User: Here are the two sequences.
Target, a DUF2693 domain-containing protein: MATNFKNQMRELMKQAWMLVKVYGFSMADAMKQAWQVLKLKAALKKGVVKFFYQKLNGEIRCTWGTLKEDLIPETKGTERKKNDSLITYYDNEKAAFRSFKIANLIKVG
Starting binder, a nanobody: QVQLQESGGGLVQPGGSLRLSCAASGSLASIDLAGWYRQPPGKQREWVATISKRGSTEYADSVKGRFAISRDNAKNTVYLQMNDLKPEDTAVYYCNAVQGRRPSWGQGTQVTVSS

Here is the predicted structure of the unmutated complex.
């Protein structure tokens, strides 16, 4: 528990600084956004999650997605490309993997 | 490529039950994910339920507790048991199967819930 909390805070601060540096967030807004991203990432690993984000064309997407190992299709090598500015998820509604920028996350739930 | 054929749709009164079947051409055991989707009149297709290769299930909030997805690999069939049906459950129901990165879709079966 204490070790998990410290790791969460480290990840939170890393995400917040990236949002400030790359996307021009204020630190207060970056912290709020980073908490939503952390919450979403944790929830995706546990099951199917409803969430909202803004697409590149400006429209809002509401979707159900997951990254729980038993709920995603098997892919070659199970490669997961690290990109700290993106979330990749299996979109249950489209039956396909999708990605979006963490800066564009609107809400979870 | 797996071909899917849904059956079991029909007209039912509110509070009633139906069981949908989805017959697969080829081995269902090789399918990573199977699921049910629905398209209500005038709306986009929406996810209803998923069952994994190992039998884990997930449901959309609107059907949780009322619908149950299952699979029978020996019969190459996926089922959707629908209980306590409501008018808002009226839709064309589609079966889906995903193997690796390749989804397959059935042609749909109509479910109408009306008094």
């Amino acid at each position: 528990m204490a070790t998990n909390f410290k790791n969460q805070m480290r990840e939170l601060m890393k995400q917040a600084w990236m949002l400030v540096k790359v996307y021009g967030f204020s630190m207060a807004d970056a912290m709020k956004q980073a908490w939503q991203v952390l919450k979403l990432k944790a929830a995706l690993k546990k099951g199917v999650v409803k969430f909202f984000y803004q697409k590149l064309n400006g429209e809002i997407r509401c979707t159900w997605g997951t990254l729980k190992e038993d709920l995603i299709p098997e892919t070659k090598g199970t490669e997961r490309k690290k990109n700290d500015s993106l979330i990749t998820y299996y979109d249950n509604e489209k039956a396909a993997f999708r990605s979006f920028k963490i800066a564009n996350l609107i809400k979870v739930g | 490529q797996v071909q899917l054929q849904e059956s079991g749709g029909g007209l039912v009164q509110p509070g009633g039950s139906l069981r949908l079947s989805c017959a697969a051409s080829g081995s269902l055991a090789s399918i990573d994910l199977a699921g049910w989707y629905r398209q209500p009149p005038g709306k986009q297709r929406e996810w209803v339920a998923t069952i994994s290769k190992r039998g884990s299930t997930e449901y959309a909030d609107s059907v949780k507790g009322r619908f149950a997805i299952s699979r029978d690999n020996a019969k190459n069939t996926v089922y959707l048991q629908m209980n306590d049906l409501k008018p808002e459950d009226t839709a064309v129901y589609y079966c889906n199967a995903v193997q690796g990165r390749r989804p397959s879709w059935g042609q749909g079966t109509q479910v109408t819930v009306s008094s």
Where on the target does the binder sit?

Expert: Residues are numbered sequentially along each chain, so the nanobody numbers are not from an antibody scheme. The site combines target loops, including Gly47, Val48, Lys68 to Pro73 and Asn92 to Lys94, with strand residues such as Trp64, Tyr90, Ala95 and Phe97. It is part greasy, part charged. In the starting model, binder CDR1 places Leu33 against the target's Leu71, Ile72, Pro73 and Tyr90. In CDR2, Ser52 and Ser56 hydrogen-bond to target Asp70, while Glu58 lies against Val48 and Leu71. CDR3 adds Val98 against Pro73, and framework residues Tyr37 and Trp47 reach Asn92 and Glu93. All of this, contacts and outcomes alike, comes from a structure prediction model; no assay has measured any binding.

User: Take Leu33Phe first. The leucine is in CDR1, touching target Leu71, Ile72, Pro73 and Tyr90. What does the mutation do?

Expert: It is predicted to be advantageous, by a plain margin, so Phe33 enters the template. The new ring keeps Leu71, Ile72 and Pro73 but no longer contacts Tyr90, and binder Arg54 loses its contact with Asp70. A larger, aromatic side chain probably suits this greasy patch better.

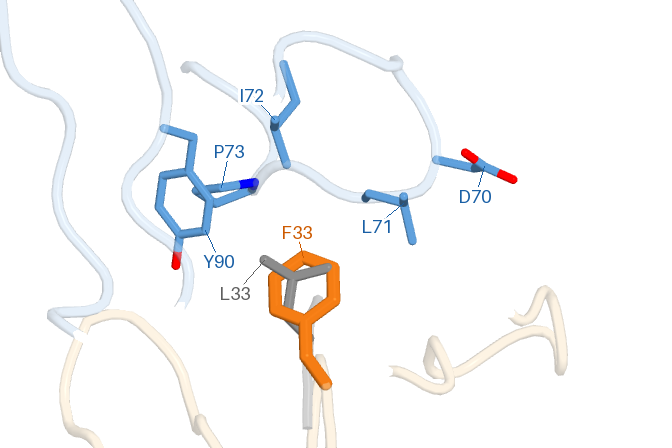
Leu33Phe in close-up, with the old side chain gray, the new one orange and target residues Asp70, Leu71, Ile72, Pro73 and Tyr90 blue. The close-ups each come from a single predicted structure, whose polar contacts are dashed; the discussion ignores those that don't recur across predictions.

User: Next, Glu58Ala in CDR2. In the template, Glu58 contacts target Val48 and Leu71 and forms a salt bridge with Lys68. How does the alanine fare?

Expert: It is predicted to be tolerated, with affinity about level, so the template keeps Glu58. Ala58 touches only Val48, and the salt bridge is gone. Elsewhere, binder Trp47 gains a contact with Glu93 and Arg101 one with Lys76, which may offset the loss.

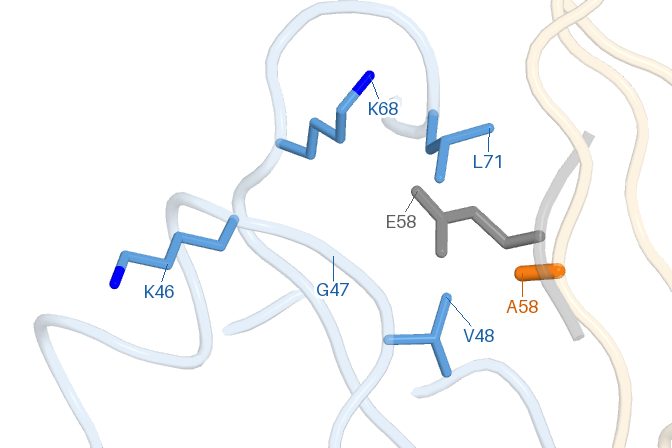
Glu58Ala in close-up, with target residues Lys46, Gly47, Val48, Lys68 and Leu71.

User: Thr50Ser is also in CDR2. Thr50 makes only slight contact with target Leu71 and Asn92. Does trimming it to serine matter?

Expert: The predicted effect is strongly negative, and threonine stays. With Ser50 the model no longer settles on a reliable placement for the binder. Serine lacks threonine's methyl group, but contacts this slight don't explain so large a drop.

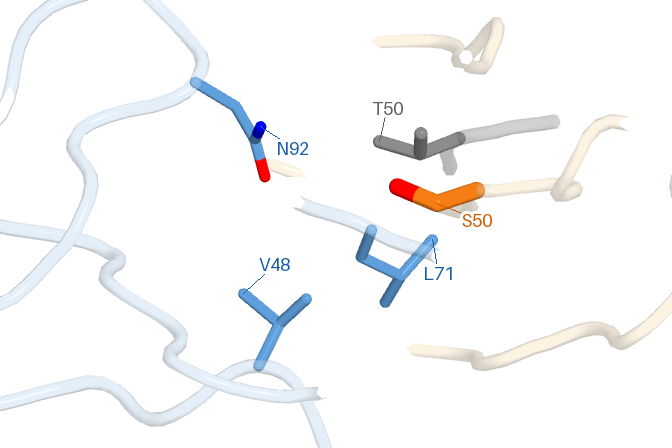
Thr50Ser in close-up, with target residues Val48, Leu71 and Asn92.

User: Back to CDR1, with Phe33Tyr. Phe33 now lies against target Leu71, Ile72 and Pro73, and tyrosine adds a hydroxyl to the same ring. What is the result?

Expert: Predicted affinity is far higher, and Tyr33 joins the template in place of Phe33. The side chain now contacts Tyr90 and Asn92, hydrogen-bonding to Tyr90 and to the backbone of Asn92, and gives up the Leu71 to Pro73 contacts. The likely gain is a ring that can also satisfy polar groups on the target.

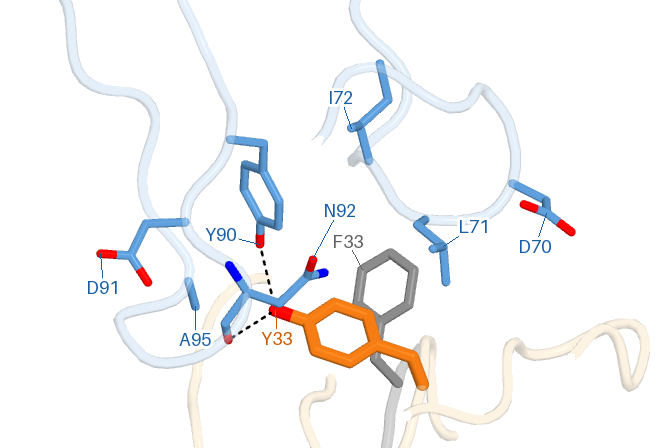
Phe33Tyr in close-up, with target residues Asp70, Leu71, Ile72, Tyr90, Asp91, Asn92 and Ala95.

User: In CDR3, what about Gln99Glu? Gln99 has no steady contact with the target, and the mutation adds a negative charge.

Expert: Predicted affinity hardly moves, so the template is unchanged. Glu99 also finds no steady target contact. A side chain this remote from the target probably has little influence, even when its charge changes.

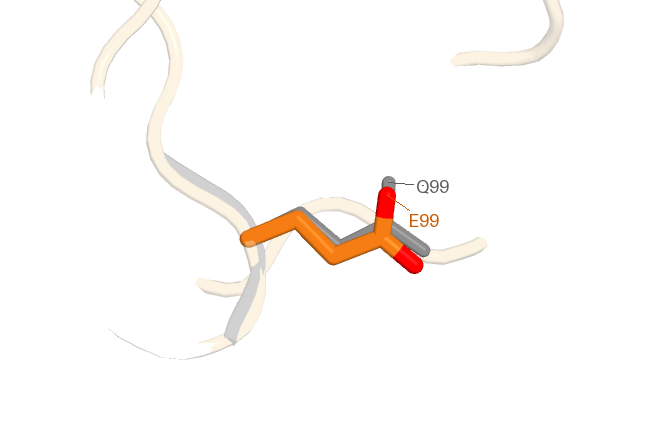
Gln99Glu in close-up, where no target residue is near enough to be drawn.

User: Two positions along is Arg101Asn. Arg101 lies against target Pro73 and Phe97. Can the shorter, uncharged asparagine replace it?

Expert: It is predicted to be severely damaging, and Arg101 stays. Asn101 only grazes Pro73 and Ala95, and the Phe97 contact disappears. The side chain is probably too short to cover the surface that arginine covers.

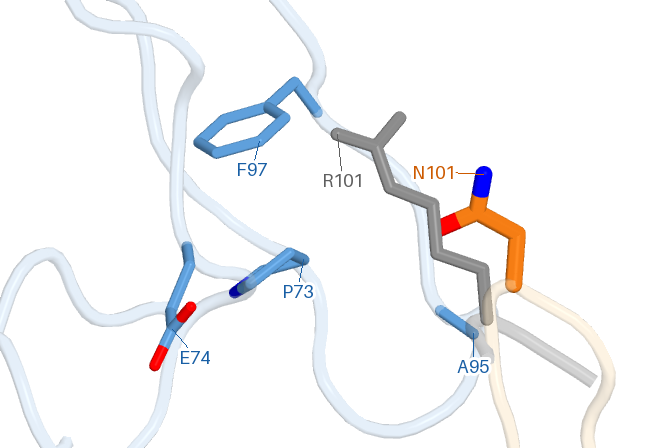
Arg101Asn in close-up, with target residues Pro73, Glu74, Ala95 and Phe97.

User: Now Ser56Gly in CDR2. Ser56 hydrogen-bonds to target Asp70, and glycine has no side chain at all. What follows?

Expert: The variant is expected to be a far weaker binder, so the template holds. The model offers no dependable position for Gly56. Removing the hydroxyl removes the means of making that hydrogen bond to Asp70, which is the likeliest reason.

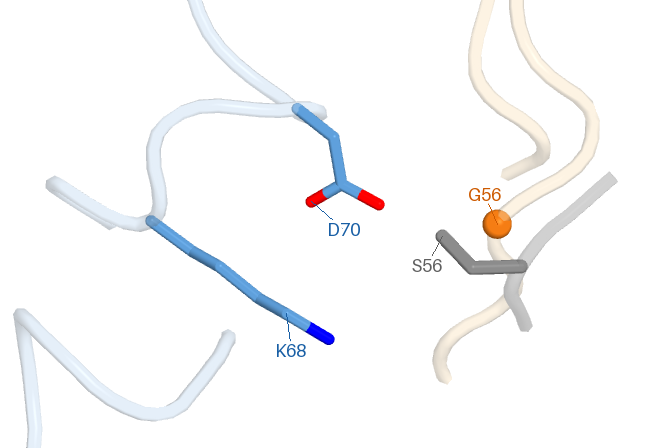
Ser56Gly in close-up, with target residues Lys68 and Asp70.

User: Val98Gly makes a similar cut in CDR3. In the current template, Val98 rests against target Ala95. Is that contact dispensable?

Expert: Apparently not: predicted affinity is much lower, and Val98 remains. No trustworthy pose emerges for the glycine variant. Glycine offers no greasy surface to set against Ala95, and it may also loosen the loop.

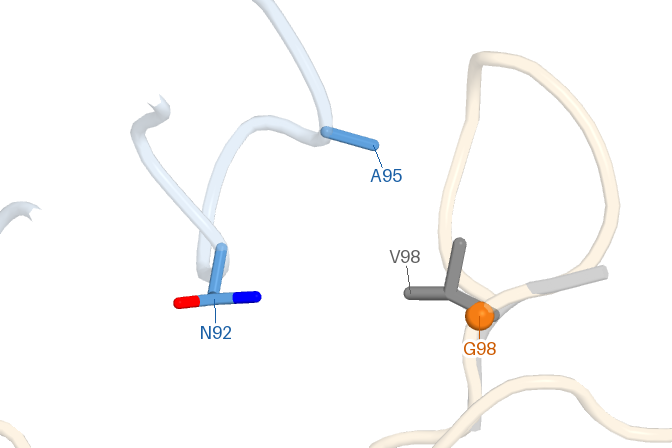
Val98Gly in close-up, the variant laid onto the earlier design's pose, with target residues Asn92 and Ala95.

User: What if position 33 carries a positive charge, as in Tyr33Arg? Tyr33 touches target Tyr90 and Asn92, with hydrogen bonds to Tyr90 and to the backbone of Asn92.

Expert: The mutation is predicted to be heavily damaging, and Tyr33 stays. Arg33 does hydrogen-bond to Asn92, through both its backbone and its side chain, and binder Tyr37 gains a hydrogen bond to Asn92 too. But the Tyr90 contact is lost, as is Glu58's contact with Val48. The new hydrogen bonds probably don't repay the lost aromatic ring.

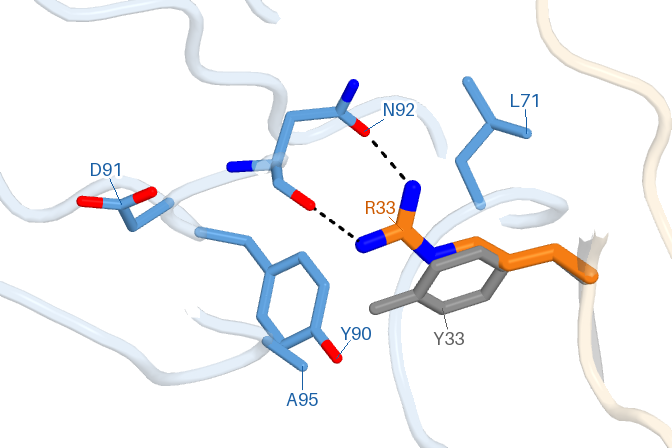
Tyr33Arg in close-up, with target residues Leu71, Tyr90, Asp91, Asn92 and Ala95.

User: Glu58Ala can be tried again, now that the template has Tyr33. Glu58 touches target Gly47 and Val48 and keeps its salt bridge with Lys68. Is the outcome the same as before?

Expert: No. This time the predicted effect is sharply negative, and Glu58 is retained. The model cannot place the alanine variant with any certainty. Losing the negative charge that pairs with Lys68 is a plausible cause, but the contacts don't settle why the Phe33 template tolerated the same loss.

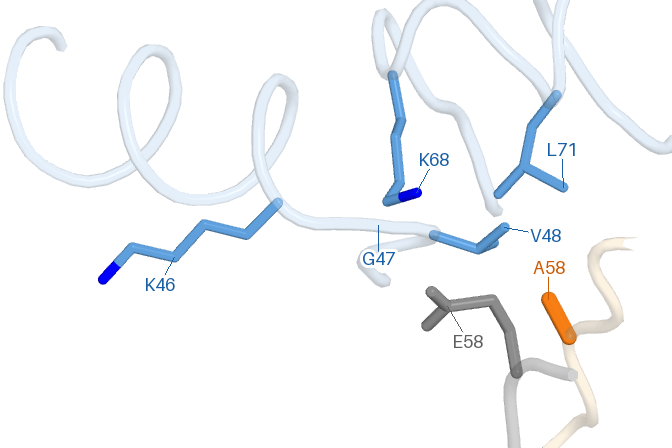
Glu58Ala on the Tyr33 template in close-up, with target residues Lys46, Gly47, Val48, Lys68 and Leu71.

User: Pro103Ala, then. Pro103 is in CDR3 and only brushes target Glu93 and Ala95. How much does it matter?

Expert: A great deal, by prediction: the variant is expected to be a much weaker binder, and the proline stays. The pose becomes unreliable with Ala103. So little contact can't account for this directly; proline's rigidity may help hold the loop in shape.

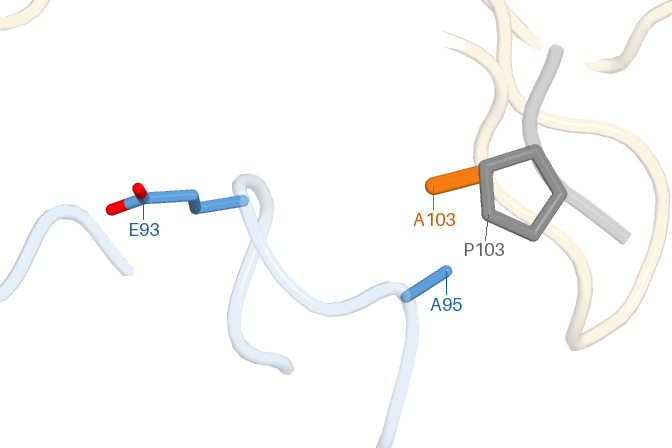
Pro103Ala in close-up, with target residues Glu93 and Ala95.

User: Arg54Lys in CDR2 swaps one positive side chain for another. Arg54 has a marginal contact with target Asp70. Any change?

Expert: It is predicted to be tolerated, with no real gain or loss, so Arg54 stays in the template. Lys54 has the same marginal contact with Asp70. Keeping the positive charge near an acidic residue probably explains the even result.

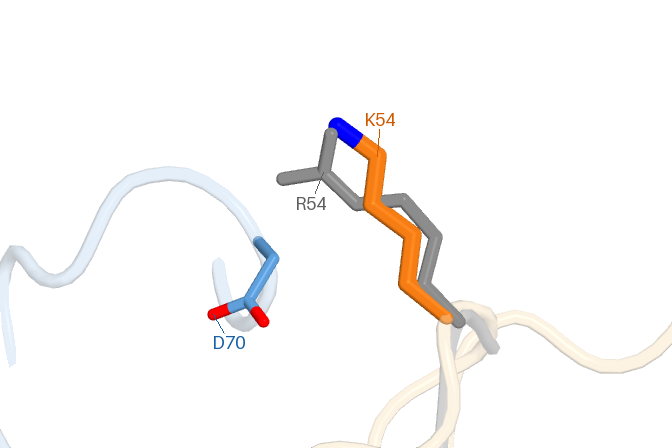
Arg54Lys in close-up, with target residue Asp70.

User: Position 33 again, with Tyr33Asn. That gives up the ring contacting target Tyr90 and Asn92 for a small polar amide. Where does this step land?

Expert: Level with the template, which keeps Tyr33: predicted affinity is about the same. Asn33 finds a different set of contacts, touching Leu71, hydrogen-bonding to its backbone, and hydrogen-bonding to Asn92 through its own backbone. A compact polar side chain may make up for the missing ring this way.

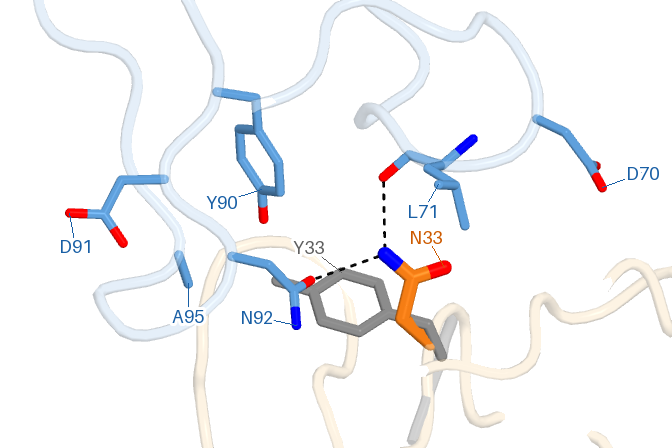
Tyr33Asn in close-up, with target residues Asp70, Leu71, Tyr90, Asp91, Asn92 and Ala95.

User: Consider Ser56Lys. Ser56 hydrogen-bonds to target Asp70, and lysine would bring an opposite charge to that aspartate. Does it help?

Expert: The predicted effect is strongly negative, and Ser56 stays. The expected charge pairing isn't seen, because the model finds no convincing pose. Lysine is much bulkier than serine and may not fit here, and target Lys68, also positive, is close by.

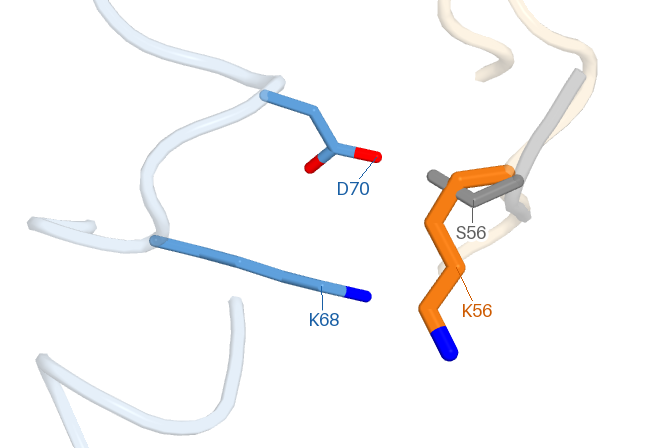
Ser56Lys in close-up, the variant laid onto the earlier design's pose, with target residues Lys68 and Asp70.

User: And Arg101Pro? It would replace the long side chain that covers target Pro73 and Phe97 with a short, rigid one.

Expert: Predicted affinity falls steeply, so Arg101 is kept. The modelled placement can't be relied on. Proline lacks arginine's reach, and its stiffness may disturb the CDR3 loop as well.

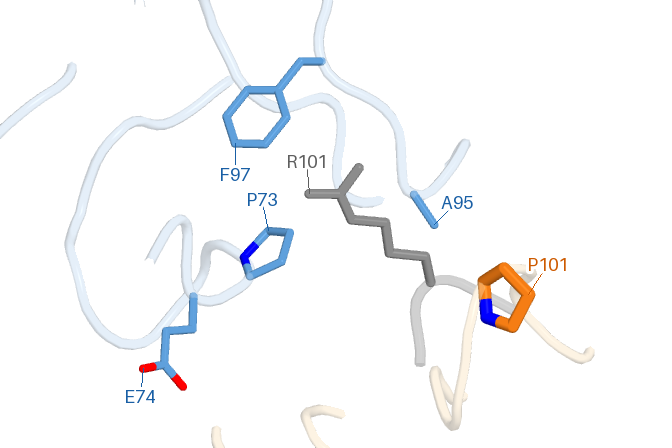
Arg101Pro in close-up, the variant laid onto the earlier design's pose, with target residues Pro73, Glu74, Ala95 and Phe97.

User: Tyr33Gln puts an amide at position 33 that is one carbon longer than asparagine. Tyr33 still has its contacts with target Tyr90 and Asn92. What happens?

Expert: The variant is expected to bind far more weakly, and the template stands. Gln33 has no well-defined pose. Glutamine and asparagine share the same polar group, so polarity alone doesn't decide this position. The extra length may matter, but the contacts don't show how.

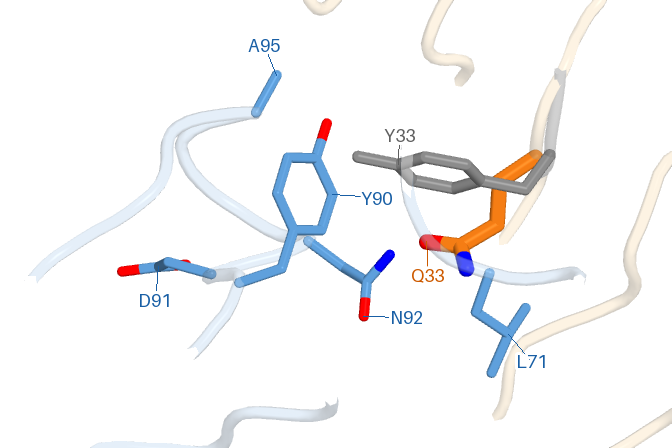
Tyr33Gln in close-up, the variant laid onto the earlier design's pose, with target residues Leu71, Tyr90, Asp91, Asn92 and Ala95.

User: One more at 101: Arg101Ser, a small hydroxyl in place of the arginine that lies against target Pro73 and Phe97.

Expert: This too is predicted to be very damaging, and the arginine remains. Ser101 keeps just a faint contact with Ala95 and loses both Pro73 and Phe97. As with asparagine, the side chain is probably too small.

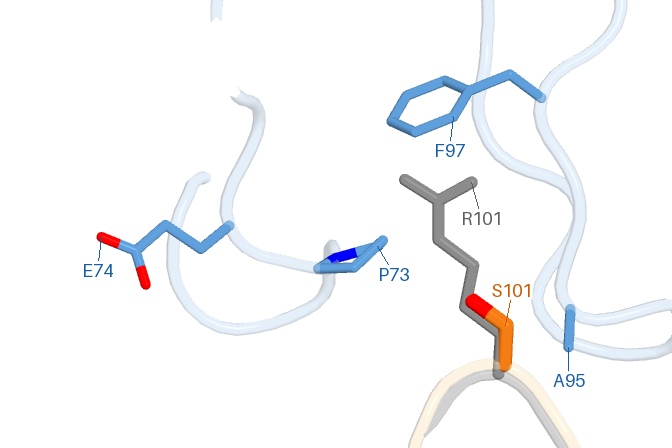
Arg101Ser in close-up, with target residues Pro73, Glu74, Ala95 and Phe97.

User: Ser52 in CDR2 also sits on target Asp70, with a hydrogen bond to it. Could Ser52His do that job with a larger ring?

Expert: Not according to the model: predicted affinity is far lower, and Ser52 stays. His52 has no clear pose. Histidine can form hydrogen bonds, so its size is the likelier problem where a small serine sits close to the target.

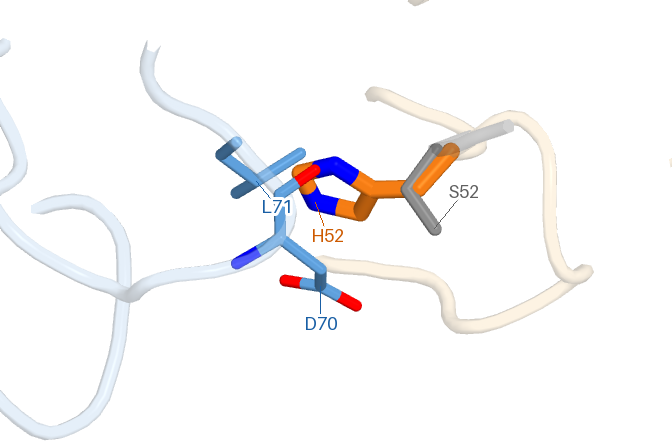
Ser52His in close-up, the variant laid onto the earlier design's pose, with target residues Asp70 and Leu71.

User: Then Ser52Tyr, which keeps a hydroxyl but puts it on a large aromatic ring. Does Ser52's place against Asp70 accept that?

Expert: It is predicted to be badly damaging, so the template does not change. Tyr52 touches Leu71 and hydrogen-bonds to Asn92, and binder Glu58 gains a contact with Leu71. In exchange, Ser52's own hydrogen bond to Asp70, the one from Ser56 and Glu58's salt bridge with Lys68 all vanish. The bulky ring probably pushes the neighbouring CDR2 contacts out of place.

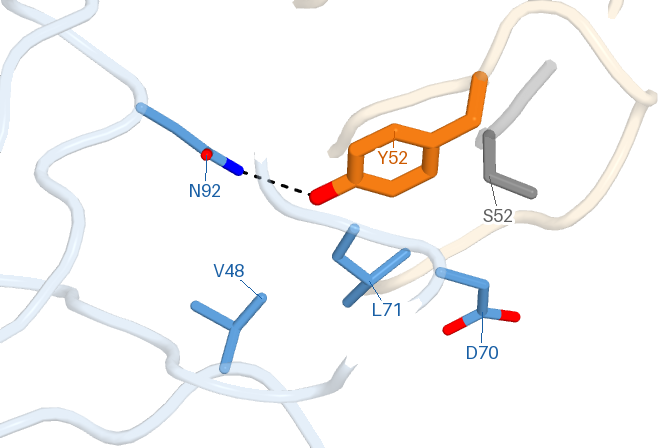
Ser52Tyr in close-up, with target residues Val48, Asp70, Leu71 and Asn92.

User: Which design is best overall, then?

Expert: The template with Tyr33, which differs from the starting binder only at that position, where leucine became phenylalanine and then tyrosine. Its predicted affinity is far higher than the start's, though confidence in the modelled interface is only moderate.
Final binder: QVQLQESGGGLVQPGGSLRLSCAASGSLASIDYAGWYRQPPGKQREWVATISKRGSTEYADSVKGRFAISRDNAKNTVYLQMNDLKPEDTAVYYCNAVQGRRPSWGQGTQVTVSS

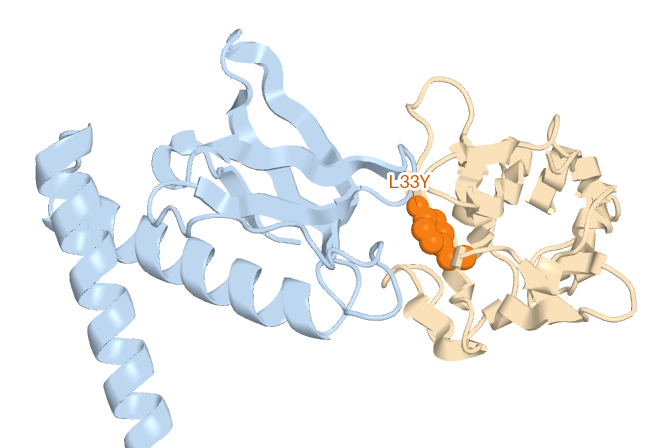
The whole final complex, with the target pale blue, the binder pale orange and the side chain that differs from the start shown as orange spheres.

User: So what does this target want from a binder?

Expert: At position 33, the predictions favor a tyrosine that can meet target Tyr90 and Asn92 with both its ring and its hydroxyl. Phenylalanine is expected to be better than leucine but well short of tyrosine. Asparagine is a predicted equal, while arginine and glutamine are best avoided.

Around target Asp70, they favor small serines at 52 and 56. Bulky replacements at either position, or glycine at 56, are predicted to be costly. Position 54 accepts arginine or lysine. Glu58 is worth keeping for its salt bridge with Lys68, although its predicted importance depends on what occupies position 33. Thr50 also looks worth keeping, for reasons the contacts leave open.

In CDR3, the predictions favor a long arginine at 101 across Pro73 and Phe97, since asparagine, serine and proline all fail to replace it in the model. They also favor valine over glycine at 98, against Ala95, and proline over alanine at 103, perhaps for the loop's shape. Position 99 faces no steady contact and tolerates the one change tried, so it looks like a freer place to vary. Framework residues Tyr37, Arg45 and Trp47 also touch the target in the final model, but no step tests them.